Nanobody mutations against a bacterial InsH transposase domain

This largely helical site sets leucines and isoleucines among charged and amide side chains, so a binder must cover greasy surface without leaving polar groups stranded. The target is a bacterial transposase InsH N-terminal domain-containing protein, and the binder is a nanobody. All structures and binding effects here are computed, not measured.

Target sequence: MVFGGKLNRQNRWVILAELIPWDKVEEKYAALFVTNNGRPALPVRVALGALIIKEKSKLPDEELVEYIRESPYLQYFLGYEGYKDELPFDPSMMVHFRKRLSGNILKEINALIIEKNKADDEGRELCT

Starting nanobody: QVQLVESGGGVVQTGDSLMLSCTVSGHTSYVLIMGWFRQTPRKQREFVAAITWIRGRTIYGNSVKGRFTVSRDNAKNMVYLRMNSLKPEDTAVYFCAVMGNVFGPFGSEDGYDYWGQGTQVTVSS

Predicted complex (target, then binder):
């Protein structure tokens, strides 16, 4: 169980994380976050989640990473499985996240979120 | 376009209950979260409660937790705010709002794309 099951299920970051199709987003956009020499890249969830937290908090990038370091709920939102008292990434990485997840890509991701939400509402679609 | 109409406001006494309604019309497939906010003349809008449209998960502001309940009826395209144990400090204009885009602050106007015109709730001592 992530975070030992101690997170409040009514927390806004837990609820928001459930709306986002993280696996589908990763499949579609993971290629944006690999290095050309095969070095490990951050998951798309970390980059996208950081941009969402930035927009919702309105914090400068340096304060944003401290905010994430201090919050188990924000770390859960980024896909962590347990609390770590360390910065999630260097604040300068926010420039890279913005560049790779451009406005057109963010519109596509929002459409995927709406599509997931619509499909859940209708319950079942024909599998033909 | 999504259109929102609040109803159910009025004047009540301390300790009373009141239920607000919000009717959602238009392109409701774009709705992710429905929110309730309230506004007094001297403060910016305060987040009250929210509910996810499909799964019905609820979020409450600290000042109303335990007293208010948000619910929805997807078949009627309606969202409700049941307010119990009302206090004079709950006096405000109450707004419902729709979030169709996750990019924006929780509990602020920027995070919600469409807003109703509001309904007045007044709680007398």
């Amino acid at each position: 169980m992530v975070f030992g099951g101690k997170l409040n299920r009514q927390n806004r970051w837990v609820i928001l994380a459930e709306l986002i199709p993280w696996d589908k987003v990763e499949e579609k956009y993971a290629a944006l976050f690999v290095t050309n020499n095969g070095r490990p890249a951050l998951p798309v969830r970390v980059a996208l989640g950081a941009l969402i937290i930035k927009e919702k908090s309105k914090l400068p990038d340096e304060e944003l990473v401290e905010y994430i370091r201090e919050s188990p709920y924000l770390q859960y939102f980024l896909g962590y499985e347990g609390y770590k008292d360390e910065l999630p990434f260097d604040p300068s990485m926010m420039v890279h996240f913005r560049k790779r997840l451009s406005g057109n890509i963010l519109k596509e991701i929002n459409a995927l979120i709406i599509e997931k939400n619509k499909a859940d509402d209708e319950g079942r679609e024909l599998c033909t | 376009q999504v259109q929102l109409v609040e109803s159910g406001g009025g004047v009540v006494q301390t300790g009373d209950s009141l239920m607000l309604s919000c009717t959602v019309s238009g392109h409701t497939s774009y709705v992710l979260i429905m929110g309730w906010f309230r506004q007094t003349p001297r403060k910016q809008r305060e987040f009250v409660a929210a509910i996810t449209w499909i799964r019905g998960r609820t979020i409450y502001g600290n000042s109303v937790k335990g007293r208010f309940t948000v619910s929805r009826d997807n078949a009627k395209n309606m969202v409700y705010l049941r307010m119990n144990s009302l206090k004079p400090e709950d006096t405000a204009v109450y707004f419902c709002a729709v979030m169709g885009n996750v990019f924006g602050p929780f509990g602020s106007e920027d995070g919600y794309d469409y807003w109703g015109q509001g309904t007045q709730v007044t709680v007398s001592s």

Numbering is sequential along each chain, with no antibody scheme. Mutations are always in the binder, and each variant is built on the best design so far, called the reference.

V102T+G104S changes two CDR3 residues. V102 packs against target I52 and I113 and makes a backbone hydrogen bond to target K56, while G104 grazes target E55. The variant is predicted to bind more loosely and has no reliable pose. A hydroxyl may sit badly among the isoleucines, or the loop may need glycine's flexibility.

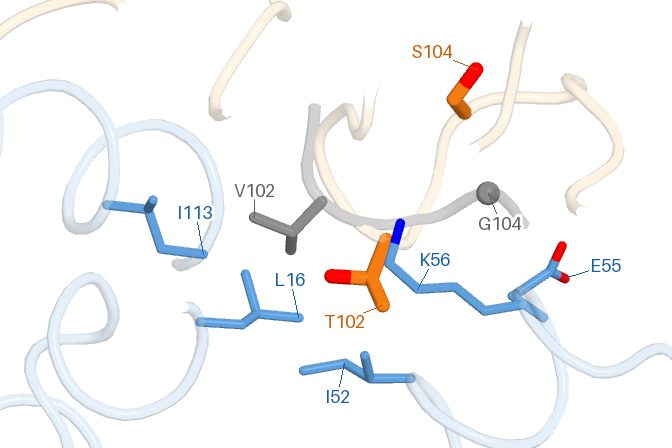
V102T+G104S near target I52, E55, K56 and I113, with old side chains gray, new ones orange and target residues blue. Only one of the repeated predictions is pictured each time, with dashes for its possible hydrogen bonds; only those that persist from model to model count as bonds in the text.

I59V+G104I shortens a CDR2 residue resting on target R12 and I15 and enlarges the same glycine. Predicted binding weakens, and no dependable complex forms. Lost packing and a crowded loop are both plausible causes.

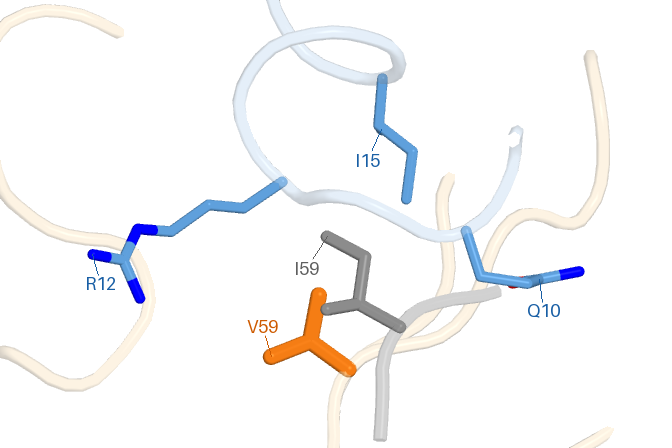
I59V beside target Q10, R12 and I15.

P105Y+D110Q alters CDR3 residues that only brush target E55 and K58, respectively. The pair is computed to be affinity-neutral. Y105 packs on target K56 and Q110 has no lasting contact, while binder V102 leaves target I52. Gain and loss may cancel.

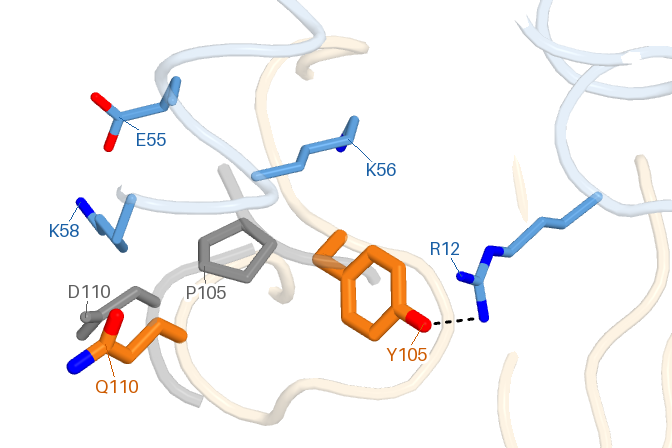
P105Y+D110Q near target E55, K56 and K58.

M99W+G104W puts large rings where CDR3 lightly meets target K56 and E55. The model predicts looser binding and cannot place the binder with confidence. Three replacements of G104 have now accompanied a lost pose, suggesting a need for glycine, though none was made alone.

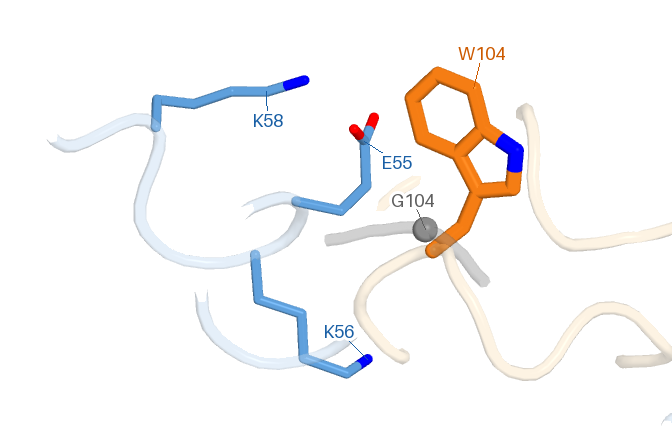
G104W near target E55, K56 and K58.

R55K+G100T changes a CDR2 arginine that skims target E18 and a CDR3 glycine whose backbone hydrogen-bonds to target N110. Predicted binding improves, and this becomes the reference. T100 keeps that bond, while K55 lies near the like charge of target K116. Binder Y30 and F103 gain packing on target K118 and N110, respectively, as V102 leaves target I52. Threonine may steady the loop, but the new side chains' contacts do not explain the gain.

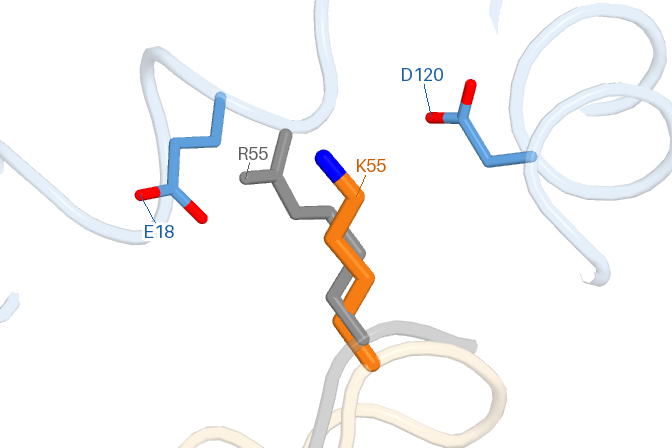
R55K near target E18 and D120.

In P105E+F106L, the CDR3 proline grazes target E55 and K56, and the phenylalanine packs on target R12 and L16. The pair is predicted to reduce affinity. E105 forms no salt bridge with target K56, and L106 of the binder scarcely reaches target R12. Despite some new contacts elsewhere, binder F103 loses target I109 and N110, so the loop probably seats less well.

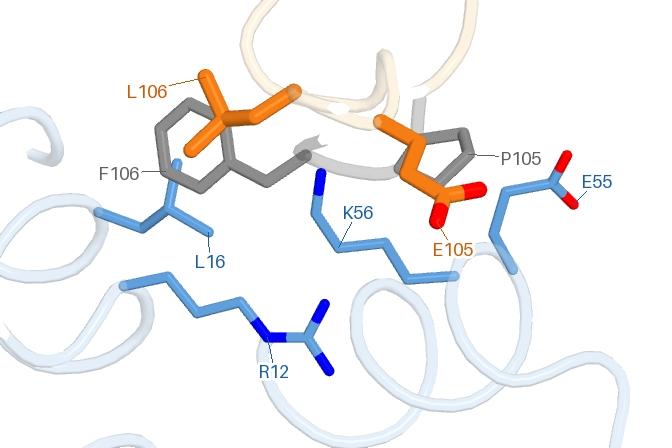
P105E+F106L near target R12, L16, E55 and K56.

L32S+F106I replaces that ring again, along with a CDR1 leucine lying against target I113, I114 and N117. The variant is predicted to bind much more loosely, with no trustworthy pose. Shrinking two separate hydrophobic contacts at once is the likely cost.

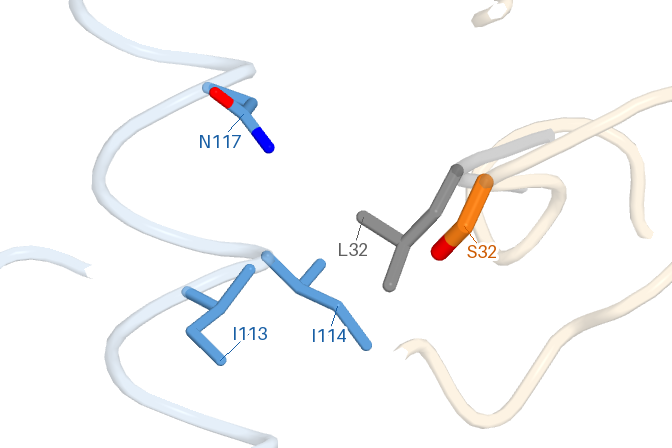
L32S beside target I113, I114 and N117.

R57F+T100Y removes a CDR2 arginine that salt-bridges target E18, packs on I15 and hydrogen-bonds to the R9 backbone, plus the threonine at target N110. Modelled binding weakens sharply, and the pose becomes uncertain. Phenylalanine cannot make those polar bonds, and tyrosine may be too bulky at position 100.

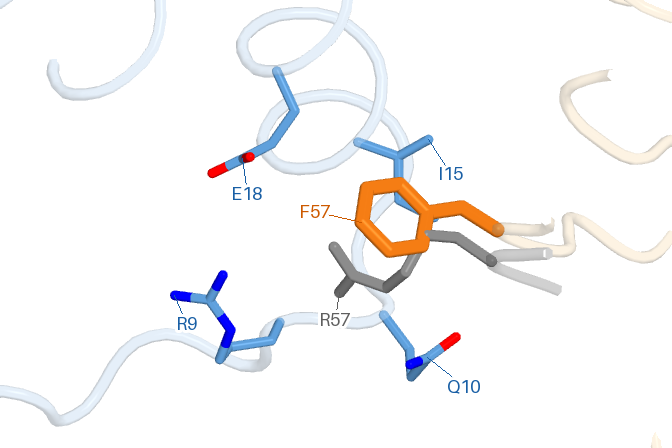
R57F near target R9, Q10, I15 and E18.

S29Y+L32N changes a CDR1 serine in slight contact with target I114 and K118, and the leucine on target I113, I114 and N117. The computed effect is a large gain in affinity, making this the reference. Y29 packs on target I114, N117 and K118, and its backbone bonds to N117, replacing a bond from binder V31. N32 also hydrogen-bonds to target N117, and binder V102 and F103 gain target L19 and L16, respectively. The ring plausibly takes over covering the helix while the amide supplies a polar partner.

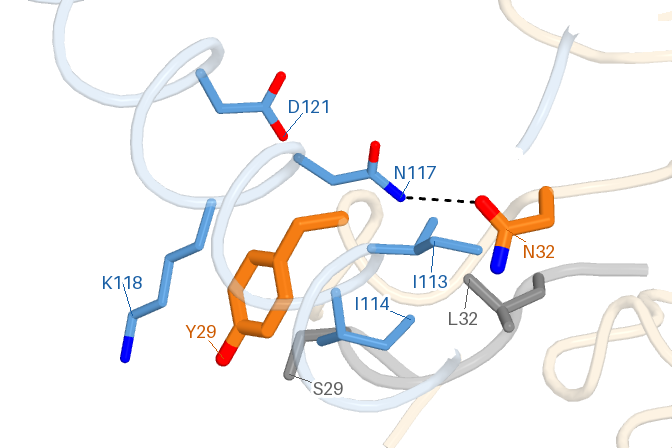
S29Y+L32N along target I113, I114, N117 and K118.

I33A+N101D trims a CDR1 residue packed on target L19 and charges a CDR3 residue at the edge of target N110. Much looser binding is predicted, without a credible pose. Alanine may leave L19 uncovered, and aspartate may be costly to bury.

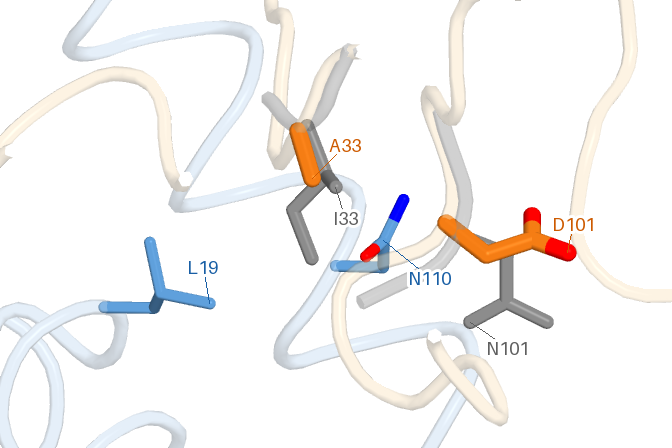
I33A+N101D laid onto the reference pose, near target L19 and N110.

Y30L+F103L replaces two rings. Y30 rests on target I114, while F103 sits among target L16, I20, I52, L106 and I109, its backbone bonded to K56. Predicted binding falls steeply, and the complex is no longer well defined. Leucine, though hydrophobic, probably fills these spaces too poorly.

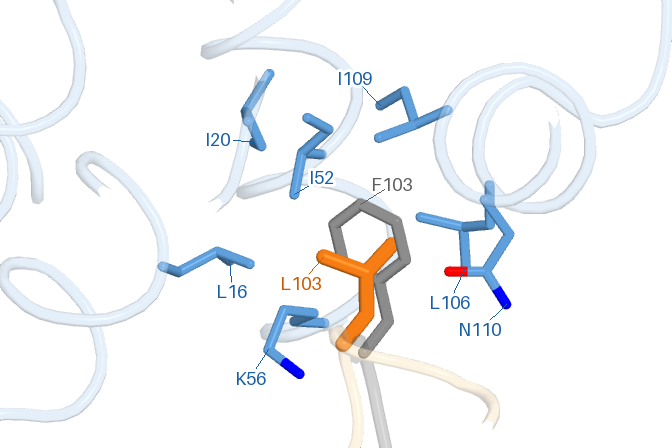
F103L among target L16, I20, I52, L106 and I109.

N101G+F106L removes the light touch on target N110 and shrinks the ring now lying on target R12 and I15. The pair is computed to be strongly affinity-reducing, with no settled pose. Every aliphatic replacement of F106 has accompanied a loss, which points to the ring, although glycine could also slacken the loop.

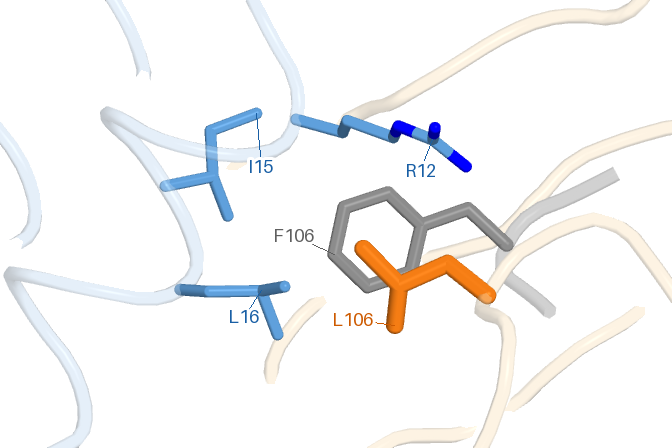
F106L near target R12, I15 and L16.

I59T+N101Y makes the contact with target I15 more polar and enlarges the residue next to target N110. The variant is expected to bind far more loosely and finds no reliable placement. Threonine offers less greasy surface, and N101 may shape CDR3 more than its sparse contacts imply.

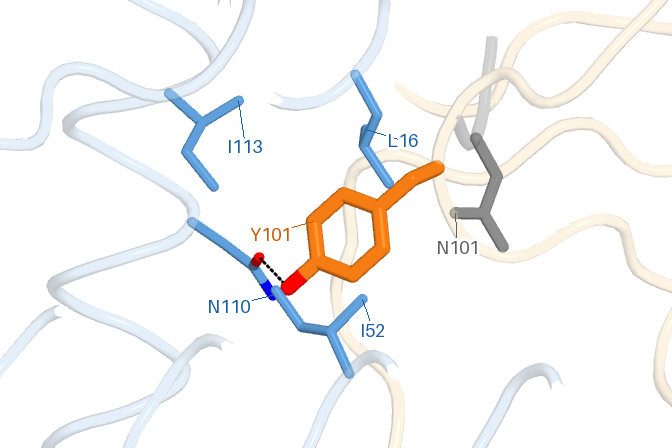
N101Y near target L16, I52, N110 and I113.

Y29S+Y30S strips both CDR1 rings from the target helix bearing I114, N117 and K118. Modelled binding is greatly weakened, leaving the pose in doubt. With leucine already gone from position 32, little presumably remains to cover target I114.

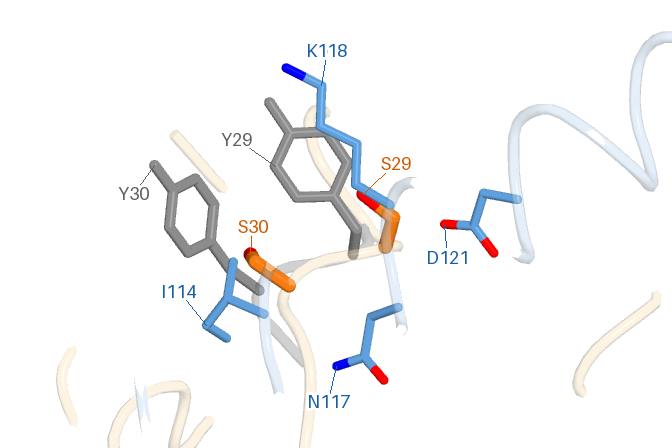
Y29S+Y30S laid onto the reference pose, beside target I114, N117 and K118.

N101S+F103N changes the residue bordering target N110 and the ring in the hydrophobic pocket. A large loss of affinity is predicted. S101 still grazes target N110. N103 hydrogen-bonds to it and keeps the K56 backbone bond, but of the target's five pocket residues it retains only L106. Binder T100 also loses its backbone bond. A new hydrogen bond apparently cannot repay so much lost packing.

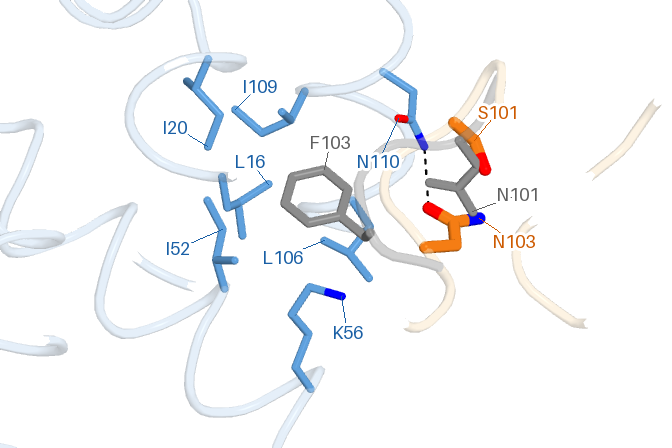
N101S+F103N near target L16, I52, K56, L106 and N110.

N32Q+E109P lengthens the amide bonded to target N117 and puts proline at a position with no steady contact. The model predicts much looser binding. Q32 merely brushes target I113, I114 and N117, and P109 stays clear of the target. The extra methylene probably spoils the hydrogen bond's geometry, though proline may also distort the loop.

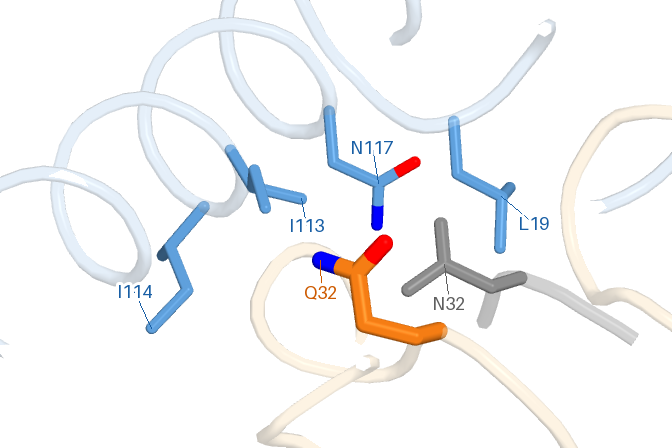
N32Q beside target I113, I114 and N117.

I54R+M99L changes residues in CDR2 and CDR3 that have no persistent target contact in the reference. Predicted binding improves, and both mutations carry forward. R54 packs on target N117 and forms a salt bridge with D121, while L99 contacts nothing steadily. The charge pair is the likelier cause, though it is not tested alone.

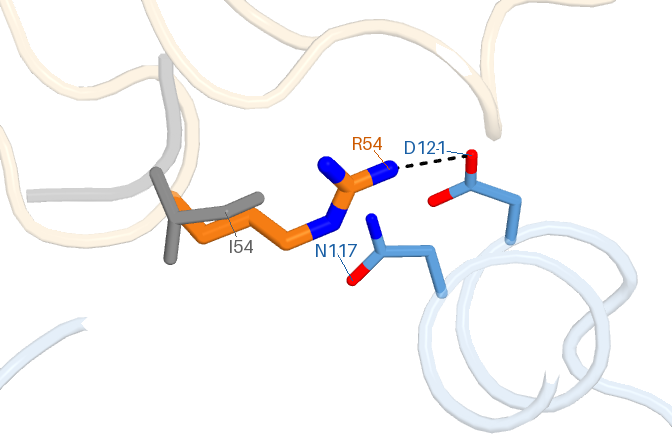
I54R near target N117 and D121.

Y29F+R57S removes the hydroxyl from the ring on target I114, N117 and K118, and shortens the arginine that pairs with target E18 close to R9. The computed effect is affinity-neutral, so the reference stands. F29 keeps all of tyrosine's contacts, and S57 hydrogen-bonds to target E18. The ring's hydroxyl seems dispensable, and relief from repulsion with target R9 may offset the lost salt bridge.

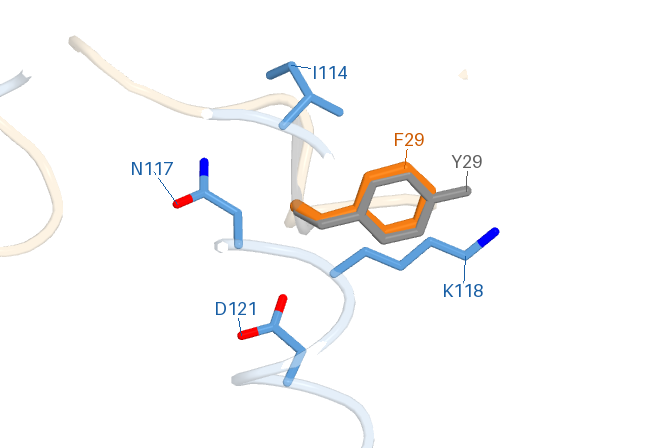
Y29F beside target I114, N117 and K118.

The best design carries S29Y+L32N+I54R+R55K+M99L+G100T. It has a confidently modelled interface and is predicted to bind far better than the start.

Final nanobody: QVQLVESGGGVVQTGDSLMLSCTVSGHTYYVNIMGWFRQTPRKQREFVAAITWRKGRTIYGNSVKGRFTVSRDNAKNMVYLRMNSLKPEDTAVYFCAVLTNVFGPFGSEDGYDYWGQGTQVTVSS

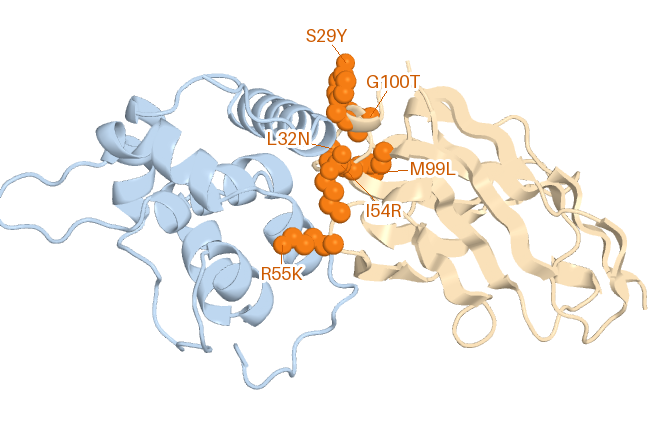
The final complex, with the target pale blue, the binder pale orange and side chains that differ from the start as orange spheres.

The predictions favor aromatic packing in two regions, with the caution that all mutations were paired. In CDR3, binder F103 fills the pocket of target L16, I20, I52, L106 and I109, while V102 and F106 cover the neighboring surface around target L16 and L19. In CDR1, tyrosine or phenylalanine at 29, together with Y30, covers target I114. Binder I33 and I59 add aliphatic contacts to target L19 and I15.

Around that packing, the models favor polar groups of the right reach: asparagine at binder position 32 for target N117, arginine at 54 for target D121, and arginine or serine at 57 for target E18. The backbone of binder T100, V102 and F103 bonds to target N110 and K56. The predictions argue against shrinking the hydrophobic anchors, trading F103 for a polar residue, lengthening N32, or replacing N101 and G104, which touch little but may hold CDR3 in shape.